# Fitting a nanobody to an oxidoreductase surface

How does a binder grip a surface that offers few charges to pair with? This site on a bacterial SDR family NAD(P)-dependent oxidoreductase consists largely of nonpolar residues, mostly in helices and loops.

Target sequence: MTQHTLTTLPRDERLTGRTAIVTGSTSGLGEATAHVLAASGAHVVVHGRDTSRAQRVAEQISANGGHSSVVTGDLASSPDAARAFASRATDVLGGHVDILVNNAGIFPVGPTDALPDDDVAALLATNIRMPHDLVGALAPAMAARGSGVVVNITSWMAHVGTPGVGLYPATKAALEHLTRAWAAEFGPRGSGSTPSRPVPR

Starting nanobody: EVQLVESGGGLVQPGGSLRLSCAASGYTDDIFLTGWYRQAPGKGREFVAAIFIFGITEYADSVKGRFTISRDNSKNTVYLQMNSLRAEDTAVYYCAANLDLLSDKFYWGQGTQVTVSS

Backbone model:
């Protein structure tokens, strides 16, 4: 399995025959990402909690000649929800996932002494645990096949936010670290995989 | 090389309007994302609005309903229409662009000052 950050996915590769999941793809960056991947030939799972918005994105992709499927869910609600989503998304993509884009995220911010407990829990669950759960569900099969890419959307807004205030920036730093760790754990042979070696072919 | 040039800043009274422009040059492909960011004195730079490839838009909560981002592809220019301006909108406004989803490279303009005061 080849693990890449957003910056390392080759720009000139066609994605015809590839499959992808983009979490949180009913608006903003996630929606734009789903469109770009589908325009490059990938079969893309469009994900969100709002079925009608996800279906609208899928319809727009189809109108532009692309291929997509909708799989909805509240992935941050539990690890089981994330794993069930990964299983359903894999099934609709024909049994394998080549590209996982961890885009879904939330960004409540506030001073440490005033951020509500529910926001703290949701921030950790959505920005850290959910990507972790999805990578755990999908990356082993990518590694076993010797192919696949995980893209973690970590910082496009954080490049311009107020540094050092609140838990939200910390969750993005954590995801940046996990991105490097997962590249080492699941990446090409010779470095950073789990104690097991890549499966020979 | 990609260059971004902002214009349209100035002094306005509260409740007034301004239209900022960001003209882009030095590239041959569609721009994946163009955004507006602002930095008030003594504060960090914050997101204001973005327009993505295919016309998808996103706004910071603090400006939603008052600001509108748009793009004129024939001029390679992105606009930020700012209405109902408040003192809190006073800042240097920066245009930024990312050409490719897979790149962390952001190109930044030099900034244009917006001052909202009586």
């Amino acid at each position: 399995m080849t693990q890449h950050t957003l910056t390392t996915l080759p720009r000139d590769e066609r994605l015809t025959g590839r499959t992808a999941i983009v979490t949180g793809s009913t608006s903003g960056l996630g929606e734009a990402t789903a469109h770009v991947l589908a325009a490059s030939g990938a079969h893309v799972v469009v994900h969100g909690r709002d079925t009608s918005r996800a279906q609208r994105v899928a319809e727009q992709i189809s109108a532009n000649g692309g291929h997509s499927s909708v799989v909805t869910g509240d992935l941050a609600s539990s690890p089981d929800a994330a794993r069930a989503f990964a299983s359903r998304a894999t099934d609709v993509l024909g049994g394998h996932v080549d590209i996982l884009v961890n885009n879904a995220g939330i960004f409540p911010v506030g001073p440490t002494d005033a951020l509500p407990d529910d926001d703290v829990a949701a921030l950790l669950a959505t920005n850290i645990r959910m990507p972790h759960d999805l990578v755990g569900a999908l990356a082993p099969a990518m590694a076993a096949r010797g192919s696949g890419v995980v893209v973690n959307i970590t910082s496009w807004m954080a490049h311009v936010g107020t540094p050092g205030v609140g838990l939200y920036p910390a969750t993005k730093a954590a995801l940046e670290h996990l991105t490097r760790a997962w590249a080492a754990e699941f990446g090409p042979r010779g470095s950073g995989s789990t104690p097991s070696r890549p499966v020979p072919r | 090389e990609v260059q971004l040039v902002e214009s349209g800043g100035g002094l306005v009274q509260p409740g007034g309007s301004l239209r900022l422009s960001c003209a882009a040059s030095g590239y041959t492909d569609d721009i994946f994302l163009t955004g507006w960011y602002r930095q008030a004195p003594g504060k960090g730079r914050e997101f204001v609005a973005a327009i993505f490839i295919f016309g998808i838009t996103e706004y910071a909560d603090s400006v939603k309903g008052r600001f509108t981002i748009s793009r004129d592809n024939s001029k390679n220019t992105v606009y930020l229409q700012m209405n109902s301006l408040r003192a809190e909108d006073t800042a240097v406004y920066y245009c930024a662009a990312n050409l490719d989803l897979l790149s962390d490279k952001f190109y930044w303009g030099q900034g244009t000052q917006v001052t909202v005061s009586s």

All structures and binding outcomes here come from computation, with no experimental measurement behind them. Numbering runs sequentially along each chain, without an antibody scheme. Every mutation is in the nanobody, and each mutant is built from and compared with the template, the best design so far.

## 1. Positions 52, 100 and 106

Phe52 lies against target Gly28, Leu29, Ala32 and Trp156, Asp100 has no stable partner, and Phe106 grazes Trp156. What follows from Phe52 to Tyr, Asp100 to Glu and Phe106 to Leu?

Result: Predicted binding is far stronger, and this mutant becomes the template. The pose shifts, and Tyr52 keeps its packing while adding a hydrogen bond to the target's Leu29 backbone. Glu100 reaches target Thr5, and Leu106 meets Met157 and Val199. Any of these could contribute.

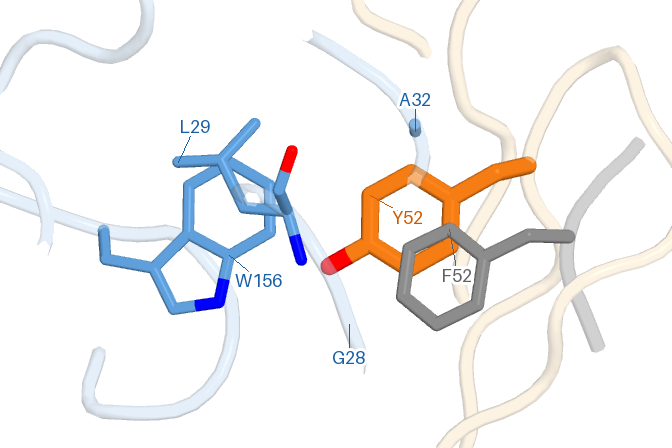
Phe52 to Tyr (old side chain gray, new orange) with target Gly28, Leu29, Ala32 and Trp156 (blue). Here and below, any dashes link polar atoms that lie close in one sampled model; the text follows the consensus of the predictions, so the two can differ.

## 2. Positions 29, 33 and 100

Asp29 has no lasting contact, Leu33 rests on target Trp156 and Met157, and Glu100 on Thr5. How do Asp29 to Gly, Leu33 to Gly and Glu100 to Asp fare?

Result: The mutant ranks far worse. Gly33 only brushes Met157, Asp100 loses Thr5, and Tyr52's hydrogen bond disappears. New packing elsewhere apparently cannot compensate for the shortened side chains.

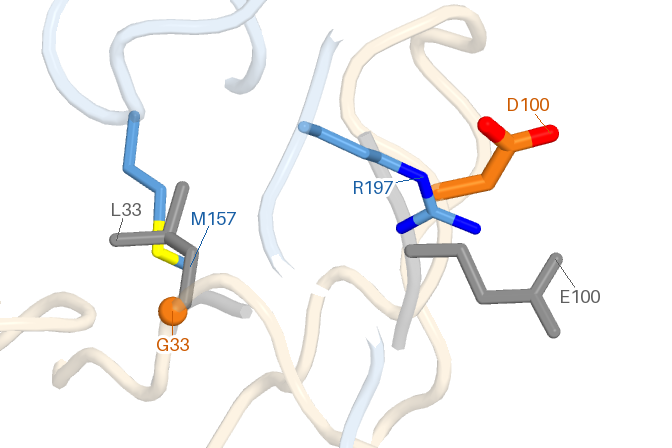
Glu100 to Asp and Leu33 to Gly with target Met157 and Arg197, the old binder overlaid on the new pose.

## 3. Positions 33, 52 and 100

With Leu33 on target Trp156 and Met157, Tyr52 bonded to Leu29 and Glu100 on Thr5, what about Leu33 to Ala, Tyr52 to Phe and Glu100 to Asp?

Result: Predicted affinity falls sharply. Ala33 keeps only Trp156, Asp100 leaves Thr5, and Phe52 loses Trp156 and the hydrogen bond. The missing hydroxyl may matter, although its effect is not isolated.

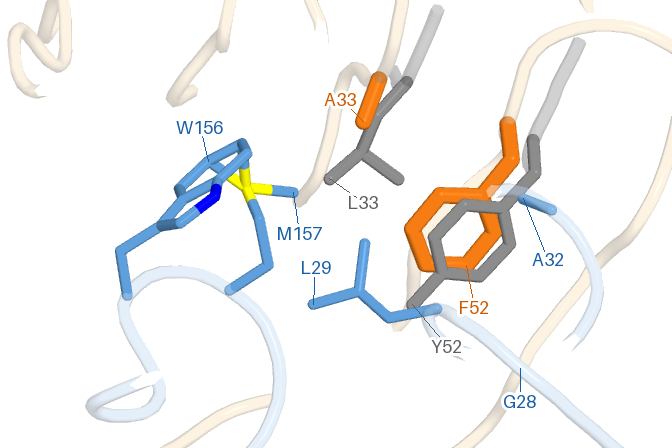
Tyr52 to Phe and Leu33 to Ala with target Leu29, Trp156 and Met157.

## 4. Positions 33, 53 and 106

Leu33 touches target Trp156 and Met157, Ile53 grazes Val36, and Leu106 meets Met157 and Val199. What do Leu33 to Ile, Ile53 to Val and Leu106 to Thr do?

Result: The combination is predicted to be harmless, ranking about level, and the template stays. Ile33 and Thr106 keep only Met157, while binder Asp30 gains target Leu9. The small losses and gains may balance.

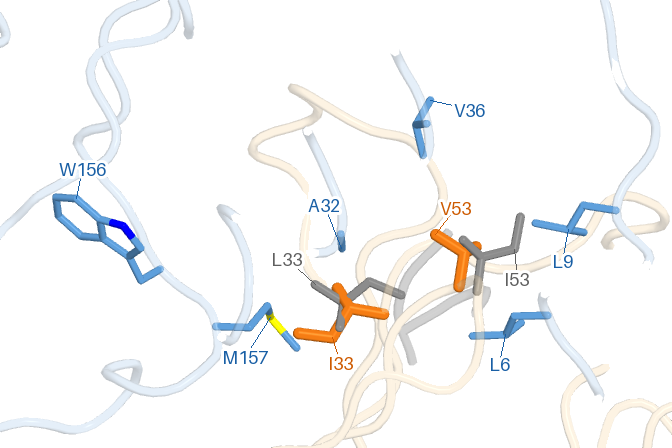
Ile53 to Val and Leu33 to Ile with target Leu9, Val36, Trp156 and Met157.

## 5. Positions 53, 100 and 103

Ile53 skims target Val36, Glu100 contacts Thr5, and Ser103 brushes Arg197 and Pro198. Where do Ile53 to Pro, Glu100 to Asp and Ser103 to Asp lead?

Result: Predicted binding is much weaker. Neither new aspartate holds a contact, Tyr52 loses its hydrogen bond, and binder Leu101 leaves Val36. Proline restricts the backbone and may displace the neighbouring tyrosine.

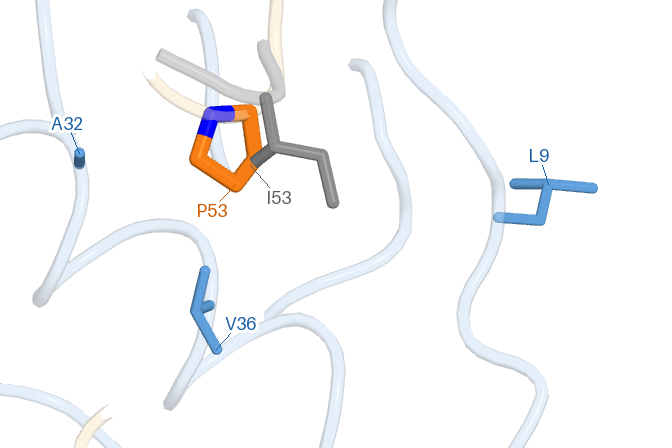
Ile53 to Pro with target Leu9, Ala32 and Val36.

## 6. Positions 29, 53 and 56

Asp29 lacks a stable partner, Ile53 grazes target Val36, and Ile56 covers Glu31 and Ala32. How do Asp29 to Ser, Ile53 to Ala and Ile56 to Asn compare?

Result: This mutant ranks worse. Asn56 hydrogen-bonds to the target's Gly28 backbone but gives up Ala32, and Ala53 just reaches Leu9. A new hydrogen bond may not repay lost nonpolar packing.

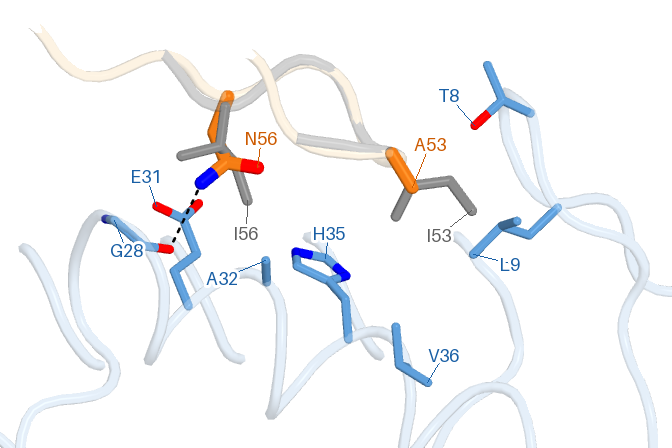
Ile56 to Asn and Ile53 to Ala with target Leu9, Gly28, Glu31 and Ala32.

## 7. Positions 53, 56 and 58

Ile53 skims target Val36, Ile56 covers Glu31 and Ala32, and Glu58 rests on Gly28. What happens with Ile53 to Thr, Ile56 to Val and Glu58 to Asp?

Result: Predicted affinity rises, making this the new template. Val56 adds Gly28 to that position's contacts, while Thr53 and Asp58 touch the target only lightly. A compact nonpolar side chain at 56 plausibly fits the helix better, though the mutations share the credit.

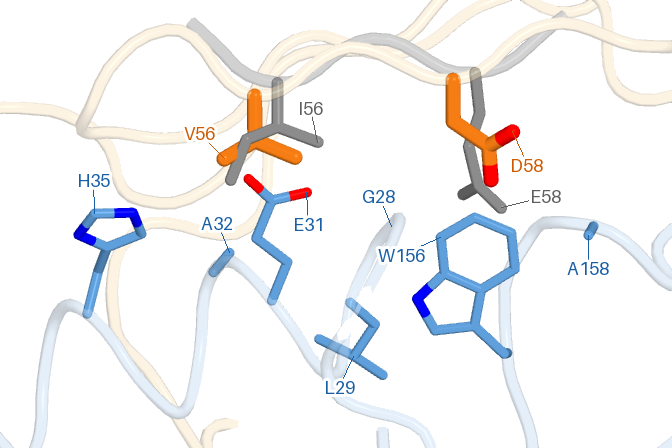
Ile56 to Val and Glu58 to Asp with target Gly28, Glu31 and Ala32.

## 8. Positions 53, 58 and 98

Thr53 grazes target Val36, Asp58 grazes Gly28, and Asn98 has no lasting contact. What comes of Thr53 to Pro, Asp58 to Glu and Asn98 to Leu?

Result: The set is predicted to be very harmful. Leu98 gains target Trp156, but binder Phe32 and Leu101 lose Val36, and Tyr52's hydrogen bond breaks. Proline is again a suspect.

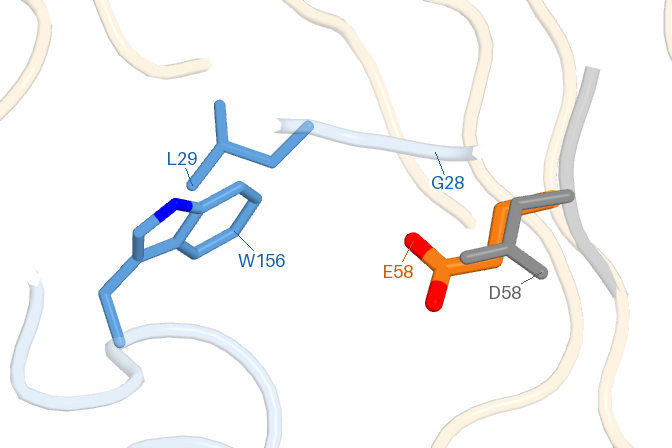
Asp58 to Glu with target Gly28, Leu29 and Trp156.

## 9. Positions 33, 53 and 55

Leu33 now rests on target Met157, Thr53 skims Val36, and Gly55 has no stable partner. How do Leu33 to Gly, Thr53 to Pro and Gly55 to Asn rank?

Result: They rank worse. Pro53 settles against Val36, yet Tyr52 loses its hydrogen bond, Gly33 loses Met157, and binder Tyr37 leaves target Met157 and Val160. Both the helix and the loop seem less well held.

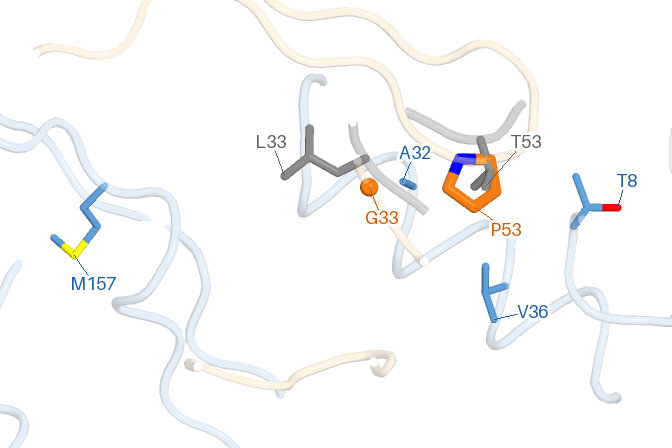
Thr53 to Pro and Leu33 to Gly with target Ala32, Val36 and Met157.

## 10. Positions 52, 56 and 58

Tyr52 bonds to target Leu29, Val56 covers Gly28, Glu31 and Ala32, and Asp58 brushes Gly28. What follows Tyr52 to Gly, Val56 to Ile and Asp58 to Thr?

Result: Predicted affinity falls steeply. The nanobody adopts a different pose, with Ile56 on target His35 and Thr58 on Glu31. Removing the ring probably removes an anchor.

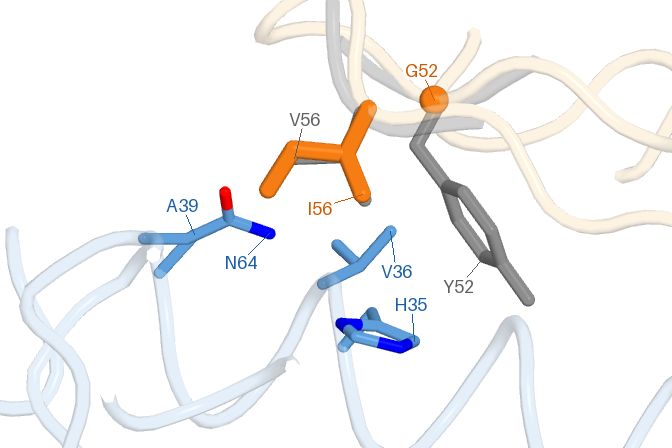
Val56 to Ile and Tyr52 to Gly with target His35 and Val36, the old binder overlaid on the new pose.

## 11. Positions 54, 56 and 102

Phe54 lies against target His35, Val36, Ala39 and Asn64, Val56 against Gly28, Glu31 and Ala32, and Leu102 against Val151. What about Phe54 to His, Val56 to Ile and Leu102 to Ala?

Result: The mutant ranks far worse. No reliable pose emerges, so contacts cannot explain why. A more polar ring and a shorter side chain could both cost hydrophobic packing.

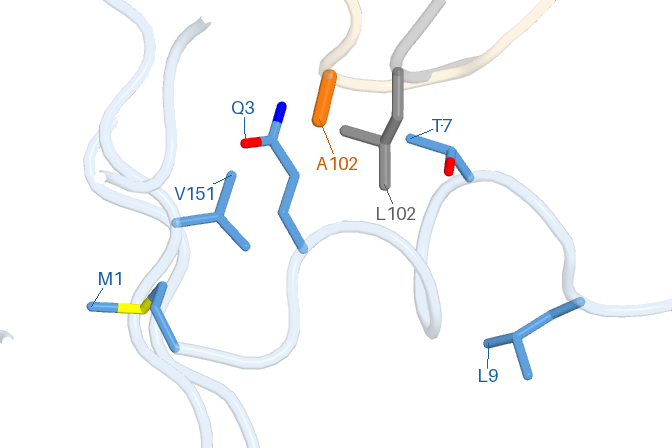
Leu102 to Ala with target Leu9 and Val151.

## 12. Positions 35, 102 and 104

Gly35 grazes target Met157, Leu102 meets Val151, and Asp104 lacks a stable partner. What do Gly35 to Leu, Leu102 to Gly and Asp104 to Pro change?

Result: Predicted binding is weaker. Leu35 gains Met157 as binder Leu33 loses it, and Gly102 lets go of Val151. The added bulk appears merely to exchange contacts, leaving that loss unpaid.

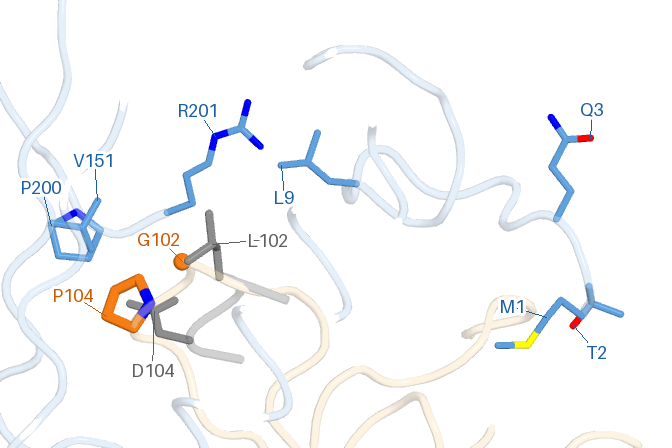
Leu102 to Gly and Asp104 to Pro with target Leu9, Val151 and Pro200.

## 13. Positions 101, 102 and 103

Leu101 touches target Thr33 and Val36, Leu102 touches Val151, and Ser103 has no lasting contact. How do Leu101 to Phe, Leu102 to Phe and Ser103 to Lys fare?

Result: Together they are predicted to be very harmful. Phe101 reaches target Leu29, Thr33, Val151 and Ile153, and Phe102 moves to Leu37, but binder Leu33 and Tyr37 lose Met157. The larger rings may lever the nanobody off that loop.

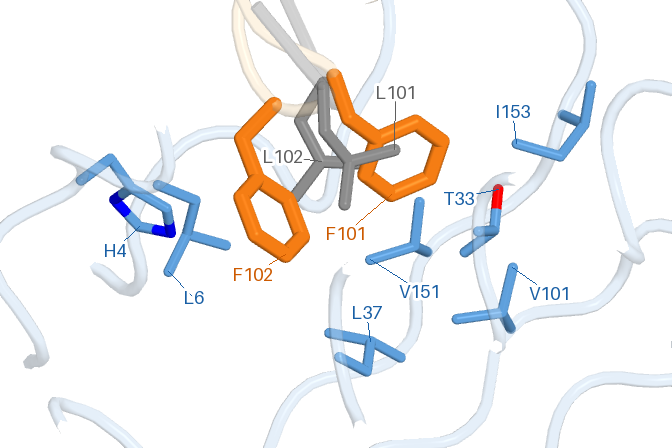
Leu101 to Phe and Leu102 to Phe with target Thr33, Leu37, Val151 and Ile153.

## 14. Positions 54, 56 and 104

Phe54 sits around target His35 and Val36, Val56 around Glu31 and Ala32, and Asp104 has no stable partner. Where do Phe54 to Gly, Val56 to Tyr and Asp104 to Gln lead?

Result: Predicted binding is far weaker, and the nanobody cannot be placed with confidence. Losing the ring at 54 or crowding position 56 are possible causes.

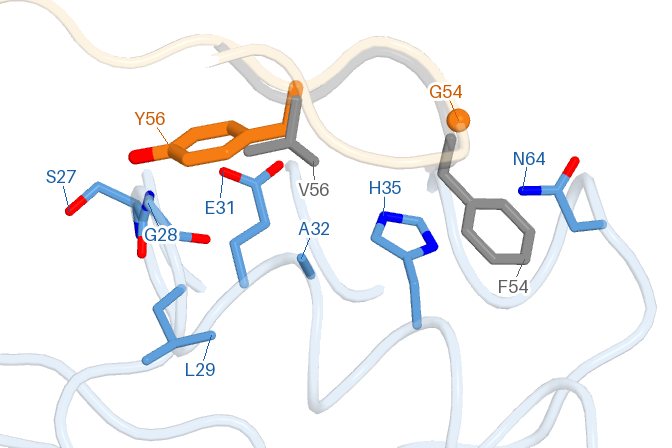
Val56 to Tyr and Phe54 to Gly with target Glu31, Ala32 and His35, the mutant overlaid on the template's pose.

## 15. Positions 50, 52 and 103

Ala50 and Ser103 lack lasting contacts, while Tyr52 covers target Gly28, Leu29 and Ala32. What happens with Ala50 to Gly, Tyr52 to Gln and Ser103 to Tyr?

Result: This mutant ranks far worse, with no dependable pose to inspect. Glutamine can form hydrogen bonds but presumably cannot replace the ring's flat surface.

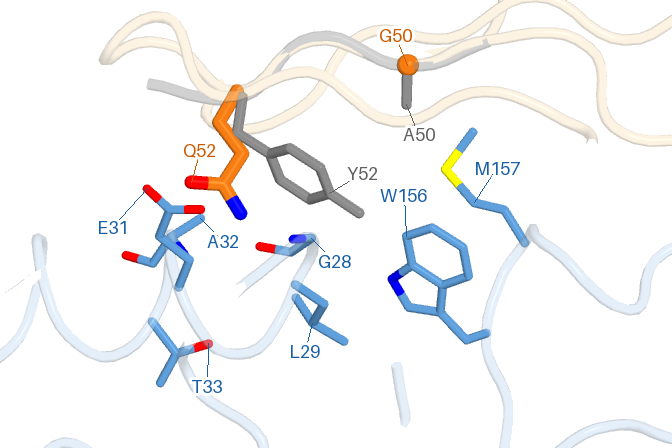
Tyr52 to Gln and Ala50 to Gly with target Gly28, Leu29 and Ala32, the mutant overlaid on the template's pose.

## What this target wants

The best design is mutant 7, which carries Phe52 to Tyr, Ile53 to Thr, Ile56 to Val, Glu58 to Asp, Asp100 to Glu and Phe106 to Leu. It ranks far better than the start, and its interface is predicted with moderate confidence.

Final nanobody: EVQLVESGGGLVQPGGSLRLSCAASGYTDDIFLTGWYRQAPGKGREFVAAIYTFGVTDYADSVKGRFTISRDNSKNTVYLQMNSLRAEDTAVYYCAANLELLSDKLYWGQGTQVTVSS

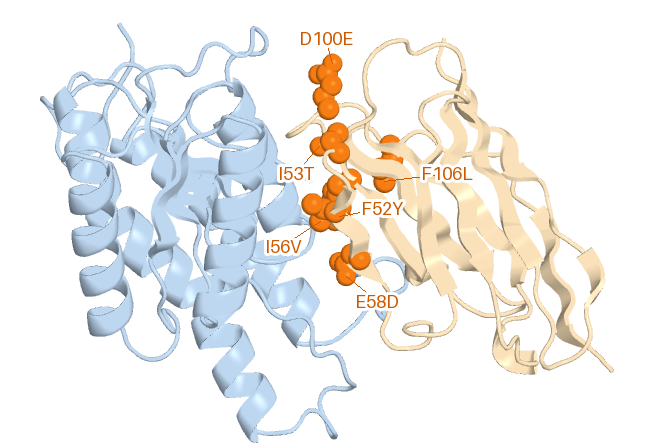
The final complex, with the target pale blue, the binder pale orange and side chains that differ from the start as orange spheres.

Along the target's helix, the predictions favor aromatic rings: binder Phe32 on Leu29, Ala32 and Val36, Phe54 around His35, and Tyr52, which also bonds to the Leu29 backbone. Beside them, they favor a compact valine at 56, with leucines at 101 and 102 reaching target Thr33, Val36 and Val151. The target's Met157 loop is held by an aliphatic side chain at 33, leucine or isoleucine, together with framework Tyr37 and Phe47.

Because the mutations come in groups, each preference is an inference. The predictions disfavor proline at 53, removing the rings at 52 or 54, cutting 33 or 102 down to alanine or glycine, and paired phenylalanines at 101 and 102. Every mutant restoring Asp100 also ranks far worse, although the final contacts do not explain this. Above all, they favor keeping hold of the helix and the loop together.